Designing a minibinder against an archaeal thioredoxin-like domain

Our target was a protein with a thioredoxin-like fold, from a Thorarchaeota archaeon. The site centred on an exposed loop and the helix just before it, where hydrophobic side chains and open backbone groups lay among polar residues. Nobody measured binding here: every structure and every outcome came from computational prediction.

Target sequence: MPGDNAFIPYHSTTSLPLPSGKVRRIHTPGGLALKPTLYLFTQDGCANCPAAKAVVNEAFEGSDVQVRTMDLREMDSDLEYILLEHQIFVASTPAIIVENNGSMKLLYSGKIPDVETIRREVREFR

Starting binder sequence: NREELIRILEELIVIVEELIRELRRQGYPEDRRNIRMLRIALRILRELIRDLRNGEGVDEIAIGFFIRQVKLLIRRVIRILRRRRRQQQ

Predicted starting complex, target first:
Amino acid sequence: MPGDNAFIPYHSTTSLPLPSGKVRRIHTPGGLALKPTLYLFTQDGCANCPAAKAVVNEAFEGSDVQVRTMDLREMDSDLEYILLEHQIFVASTPAIIVENNGSMKLLYSGKIPDVETIRREVREFR
Amino acid sequence: NREELIRILEELIVIVEELIRELRRQGYPEDRRNIRMLRIALRILRELIRDLRNGEGVDEIAIGFFIRQVKLLIRRVIRILRRRRRQQQ
């Protein structure tokens, strides 16, 4: 019997602890919550990266999710260390990682999700 | 060089397996996170070797980045073990 509304309050977290010393204090009028960042790691020889970029763009264009595409060779040492502290290894591209409020999760590595699946996963990571 | 890359990955497997064994032997609860990370690294190392031996489609730039991440984890665990050894009499 499909009785239950799958309504999950997306606003269950307060924008409290900022876990990284790299996060700058943001003047937030009205107490707006921090917004997720989606990292798409690529490299020049990556056959699946153009398609991954298209999926990510379609999924989050016009949304509050900030999308950052980065070449794996251009990753700075601070981000590399942060990935390790969050138990994230990157061994293939495209790699899609969501970050929100000091938490990180590797969503995809070497694979391209469909649009609705990645939308759900980012929504649930909030 | 594919064969050199396989050799490097196999050496890392030996080290990672040894570190997991030693951390489990000591049995400290705070090691659970590092043991989990070492196990994840071990699985990926084995998958990469399989892919390299099967021939094609490996992302060598990403593998190089991954190797660097594994070496950082190894160094962190070794530092923990050395510190503990100094504290034991």

The binder, a helical protein of 89 residues, met the target's Gln87 to Thr93 loop and its surroundings with its second and third helices and the loop between them. Each round mutated the baseline, meaning the best design so far. Mutations always refer to the binder.

1. We began with F65R. The binder's Phe65, in helix 3, packed against the target's Leu72, Met75, Glu80 and Val90. Compared with the baseline, predicted binding was weaker. The binder shifted, and arginine formed a salt bridge with Glu80 and hydrogen bonds to the backbone of Leu72 and Met75, while binder Arg68 stopped packing on Glu80. The polar bonds apparently could not replace a ring in this mostly hydrophobic pocket.

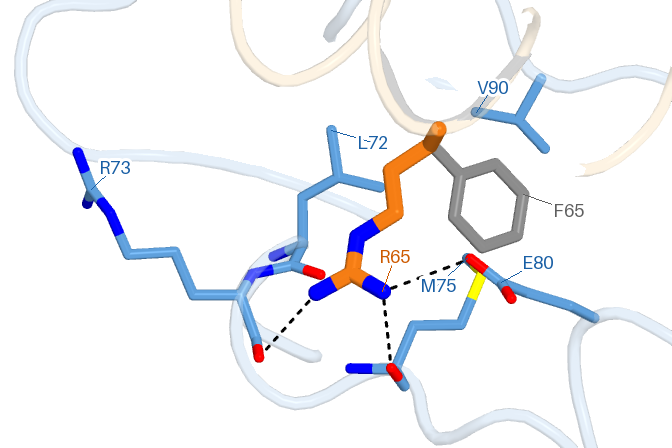
F65R with the old binder laid onto the new pose, showing the old side chain in gray, the new in orange, and target Leu72, Arg73, Met75, Glu80 and Val90 in blue. Here and below, any dashes link polar atoms that lie close in one sampled model; the text follows the consensus of the predictions, so the two can differ.

2. F65D replaced the same ring, in the same pocket. In terms of predicted binding, it was a large step backward, and no reliable binding arrangement emerged. Aspartate probably left the pocket unfilled while bringing a negative charge close to the target's Glu80.

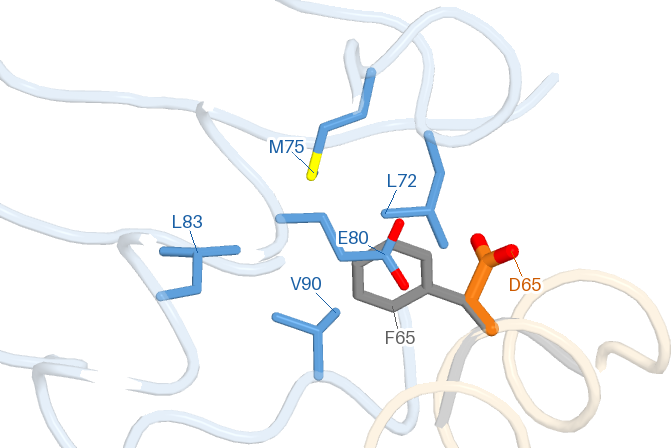
F65D laid onto the earlier pose, with target Leu72, Met75, Glu80, Leu83 and Val90.

3. Next came A41S/R76E. The binder's Ala41, in helix 2, rested on target Phe89, and its Arg76, in helix 3, formed a salt bridge with target Glu85. With both introduced, modelled binding was essentially unchanged. The pose moved, serine still met Phe89, and glutamate only grazed the target's Ser15 and Leu16. The salt bridge seemed dispensable, although the two mutations could have offset each other.

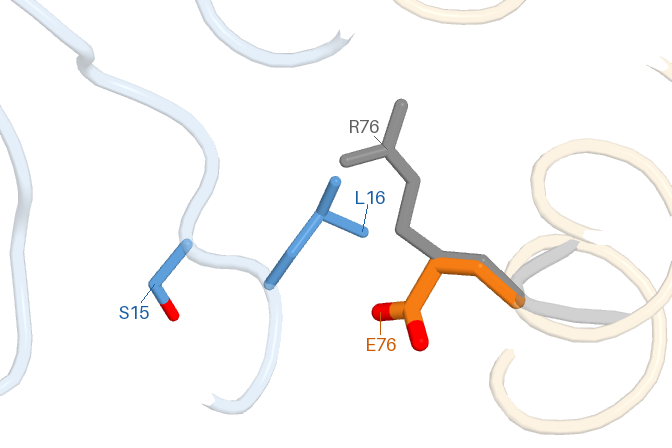
R76E near target Ser15 and Leu16, with the old binder laid onto the new pose.

4. R33P changed a helix 2 arginine that hydrogen-bonded to the backbone of target Glu85 and packed on Gln87. It produced no net change in predicted binding. Proline lost the hydrogen bond and hardly reached Gln87, suggesting that the arginine's contacts had contributed little.

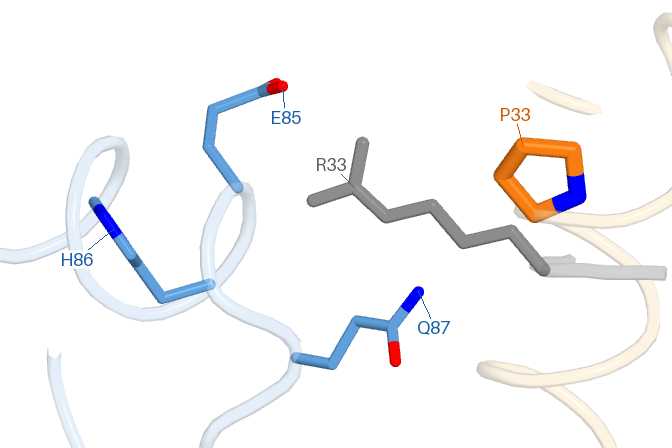
R33P beside target Glu85, His86 and Gln87.

5. A62R lengthened a helix 3 side chain that sat against the target's Ala91 and Ser92. Against the baseline, computed binding was far weaker. Arginine reached the target's Leu72, Phe89, Glu80 and Val90 backbone, but the binder shifted, and its Asp59 lost a hydrogen bond to target Thr93 and its packing on Gln43. Most likely, only a small residue let the helix sit close to the target's loop.

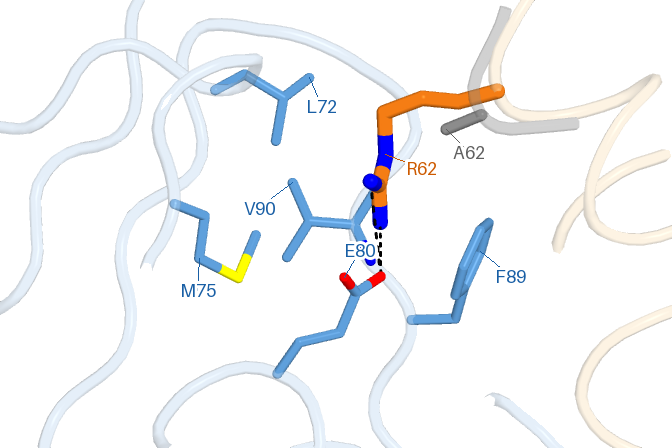
A62R with target Leu72, Met75, Glu80, Phe89 and Val90, the old binder laid onto the new pose.

6. R76L replaced the binder arginine that paired with target Glu85. For predicted binding, this was an improvement, and it became the baseline. Leucine made no persistent target contact, though binder Arg33 now packed on Glu85 and binder Ile61 on target Gln43. These contacts did not clearly explain the gain, but again the salt bridge looked unnecessary.

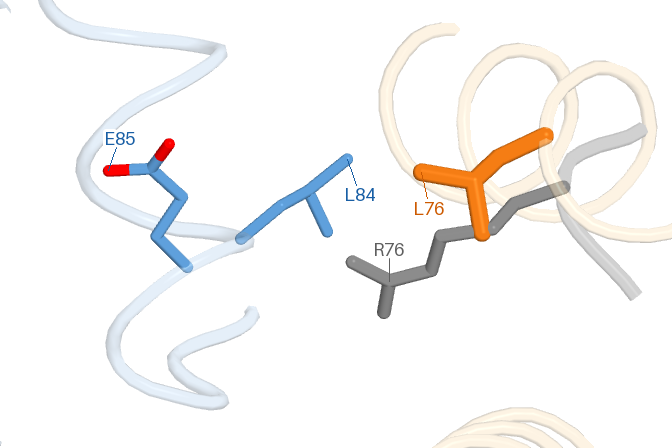
R76L near target Leu84 and Glu85.

7. Then came D59S/I61M. Asp59, in the binder's loop, hydrogen-bonded to target Gln43 and to both the side chain and backbone of Thr93, while Ile61, in helix 3, packed on target Gln43 and Arg73. When the pair was introduced, predicted binding was greatly weakened. Methionine kept isoleucine's partners, but serine held only the bond to Gln43. Losing the Thr93 bonds was a plausible cause, though neither mutation was tested alone.

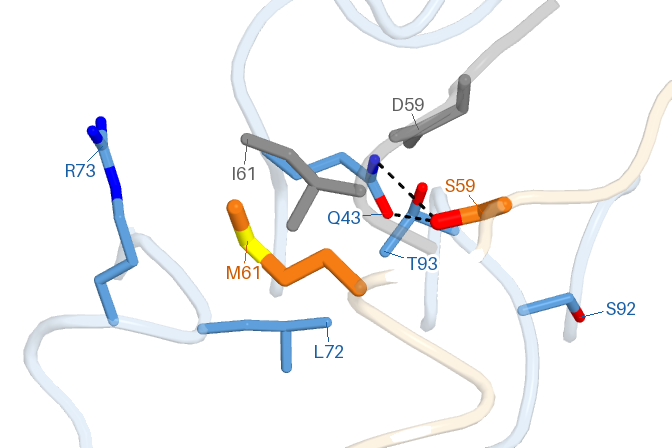
D59S/I61M with target Gln43, Leu72, Arg73, Ser92 and Thr93.

8. I44F/V70Y changed two binder residues beside target Phe89: Ile44 packed on it from helix 2, and Val70 brushed it from helix 3. Together they produced a large loss in modelled binding, with no dependable placement of the binder. Two added rings may have crowded the space Phe89 occupied or disturbed the binder's own helix packing, and either mutation could have been responsible.

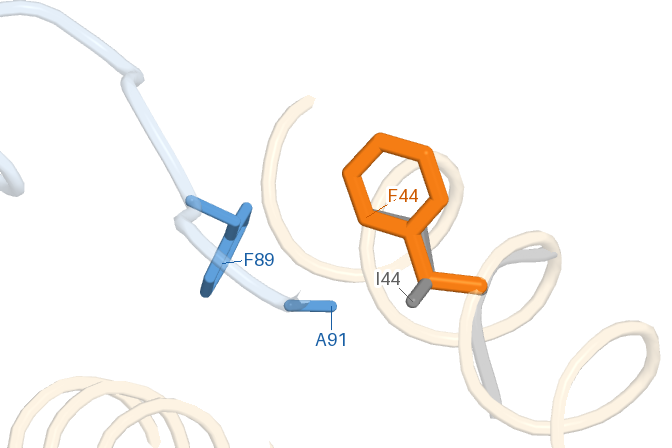
I44F laid onto the earlier pose, with target Phe89 and Ala91.

9. F66Y/L72F altered helix 3, where the binder's Phe66 packed on target Phe89 and Ala91, and its Leu72 on target Leu84. Relative to the baseline, predicted binding was weaker. Tyrosine kept the same partners, and the new phenylalanine touched target Tyr81 as well as Leu84, so the contacts offered no obvious explanation.

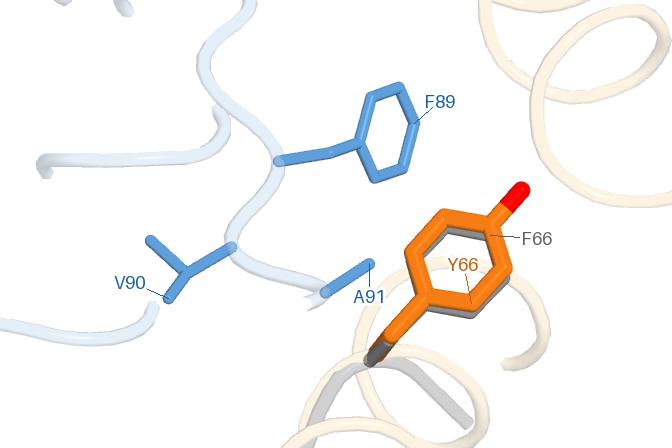
F66Y with target Phe89, Val90 and Ala91.

10. F66A removed the binder ring lying against target Phe89 and Ala91. In terms of computed binding, it was a major step backward. Alanine reached only Ala91, which binder Leu48 now touched too. The likely cost was the lost aromatic packing on Phe89 and the cavity left behind.

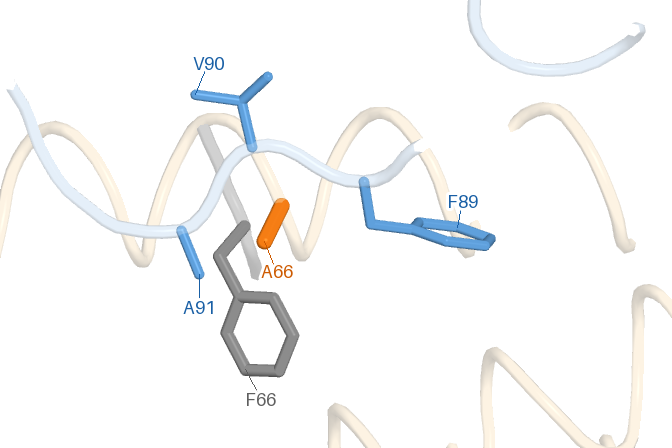
F66A with target Phe89, Val90 and Ala91.

11. R36E reversed the charge of a helix 2 residue that only skimmed target Gln87. With it in the baseline, predicted binding stayed about the same. Glutamate made equally slight contact, so charge seemed to matter little at this spot on the rim.

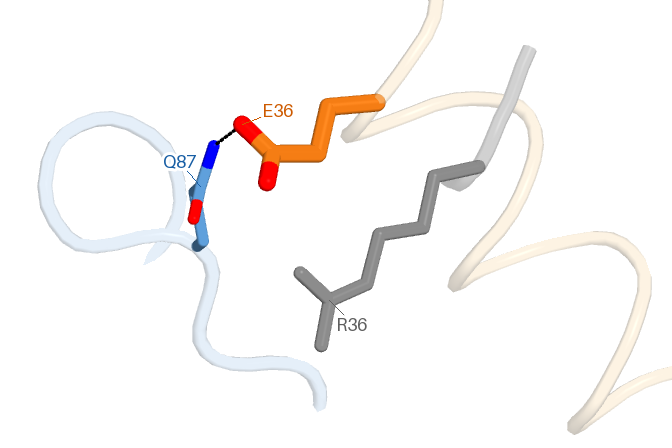
R36E beside target Gln87.

12. F66Y, now on its own, added a hydroxyl to the binder ring packed on target Phe89 and Ala91. It produced a loss in predicted binding. Tyrosine kept both contacts, and binder Leu48 also met Ala91. Perhaps the hydroxyl fitted poorly in these nonpolar surroundings. This mutation could thus account for the loss in round 9, leaving the effect of L72F uncertain.

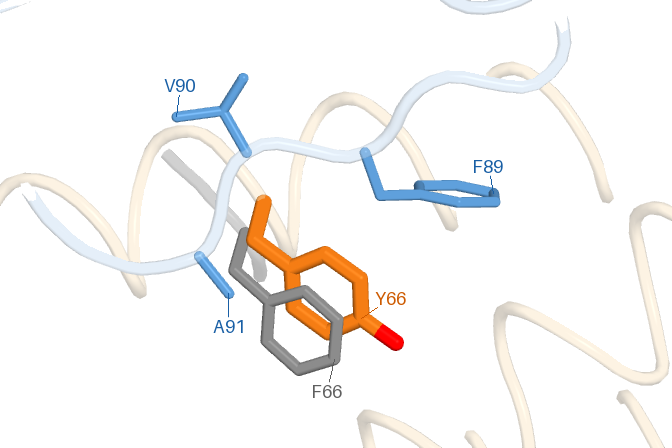
F66Y alone, with target Phe89, Val90 and Ala91.

13. R33A/M37F changed helix 2. The binder's Arg33 hydrogen-bonded to the backbone of target Leu84 and Glu85, and its Met37 packed on Leu84, Gln87 and Phe89. Against the baseline, modelled binding was stronger, and both mutations were carried forward. Phenylalanine kept methionine's partners, and the alanine's backbone hydrogen-bonded to Gln87. The binder also shifted toward the target's N-terminal loop, with binder Asn34 bonding to Ser15, and both Asn34 and binder Leu73 packing on Leu16. The broader interface may explain the gain, which belonged to the pair.

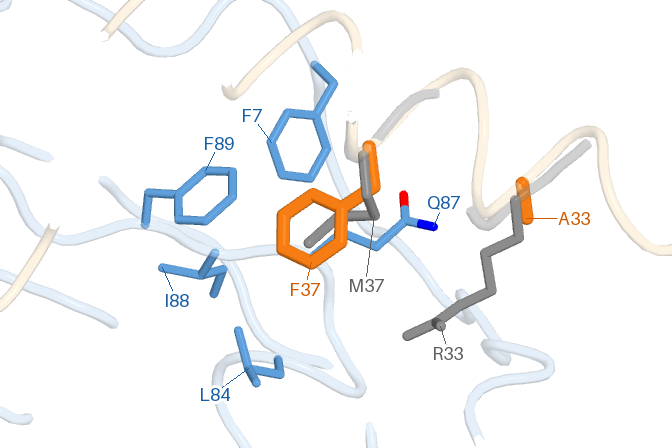
R33A/M37F with target Phe7, Leu84, Gln87, Ile88 and Phe89, the old binder laid onto the new pose.

14. L9M/L81I changed binder residues in helices 1 and 3, neither in regular contact with the target. For predicted binding, it was neither a gain nor a loss. Both replacements stayed clear of the target, as might be expected of conservative swaps outside the interface, although binder Asn34 stopped packing on target Leu16.

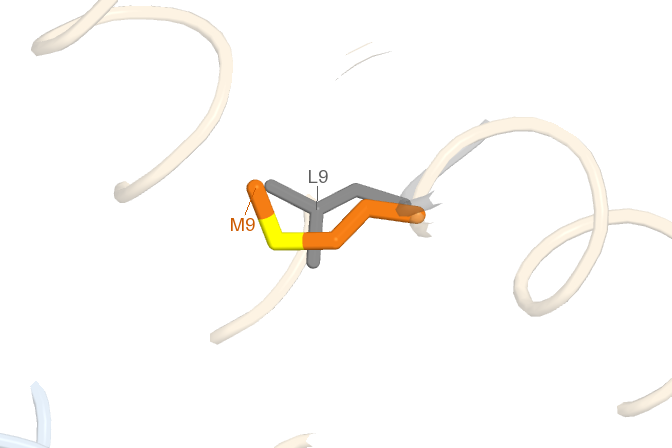
L9M, with no target residue close enough to draw.

15. In A33P/F65S, the mutated binder residues were Ala33, whose backbone bonded to target Gln87, and Phe65, now packed on target Leu72, Met75, Leu83 and Val90. When both were introduced, computed binding was severely weakened, and no trustworthy pose was found. Emptying the hydrophobic pocket was the likelier cause, given rounds 1 and 2. Still, proline had been tolerated only in an earlier pose, and it could have disturbed the backbone here.

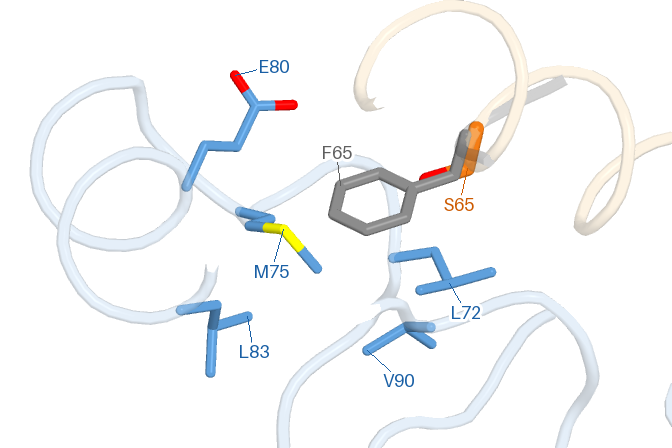
F65S with target Leu72, Met75, Glu80, Leu83 and Val90.

16. D59Q changed the binder loop residue that hydrogen-bonded to target Gln43 and Thr93 and packed on Ser92. It produced no net change in predicted binding. Glutamine preserved those contacts and added packing on Thr93. Taken with round 7, this suggested that reaching the hydrogen-bond partners mattered more than carrying a negative charge.

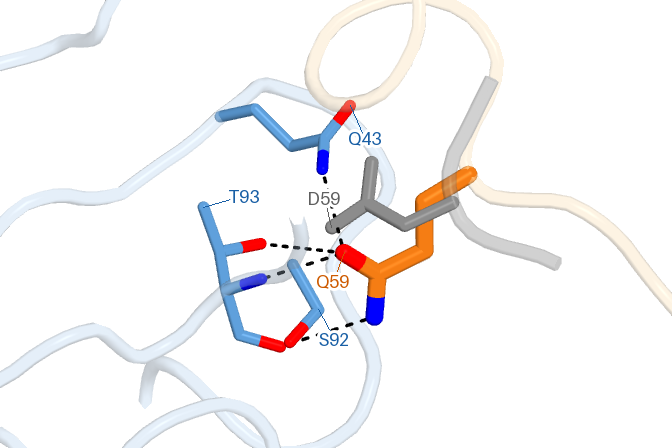
D59Q with target Gln43, Ser92 and Thr93.

17. I8E put a charge in place of a helix 1 isoleucine that had no lasting target contact. Compared with the baseline, predicted binding was equivalent. Glutamate also stayed out of the interface, which probably explained the tolerance.

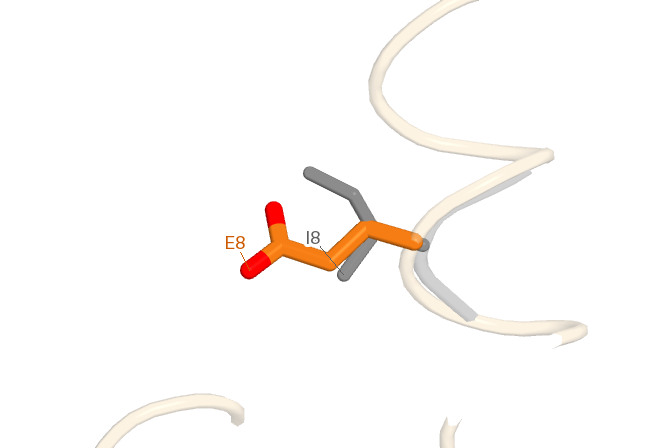
I8E, with no target residue near enough to be drawn.

The best design overall was the one from round 13, carrying R33A/M37F/R76L. It was predicted to bind better than the starting design, with a confidently modelled interface in which the binder's Leu73, Leu76 and Ile80 lay against the target's N-terminal loop.

Final binder sequence: NREELIRILEELIVIVEELIRELRRQGYPEDRANIRFLRIALRILRELIRDLRNGEGVDEIAIGFFIRQVKLLIRLVIRILRRRRRQQQ

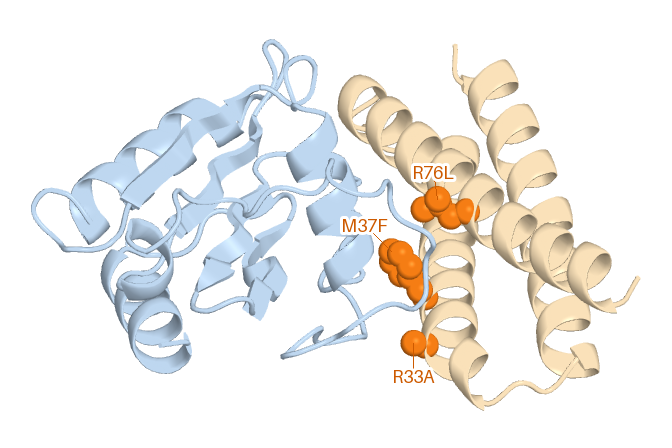
The whole final complex, with the target in pale blue, the binder in pale orange and side chains that differ from the start as orange spheres.

So what did this target want? The predictions favored two phenylalanines at the centre of the binder's helix 3: Phe65 in the pocket formed by target Leu72, Met75, Leu83 and Val90, and Phe66 against target Phe89 and Ala91. Phe89 was also surrounded by the binder's Phe37, Ile40, Ala41, Ile44 and Val70. The models favored a small residue at binder position 62, and at 59 a polar side chain, aspartate or glutamine, able to bond to target Gln43 and Thr93. Binder Gln69 bonded to the backbone of target Ile88 and Val90, and binder Arg68 paired with target Glu80, though neither was tested by mutation.

At the edge, the predictions favored leucine at binder position 76 and the combination of Ala33 and Phe37, in a pose that extended to the target's Thr14 through Pro17. They argued against charge at binder position 65, alanine or tyrosine at 66, arginine at 62, and aromatic rings at 44 and 70 together. New salt bridges to target Glu80 never made up, in these models, for disturbing the close hydrophobic fit.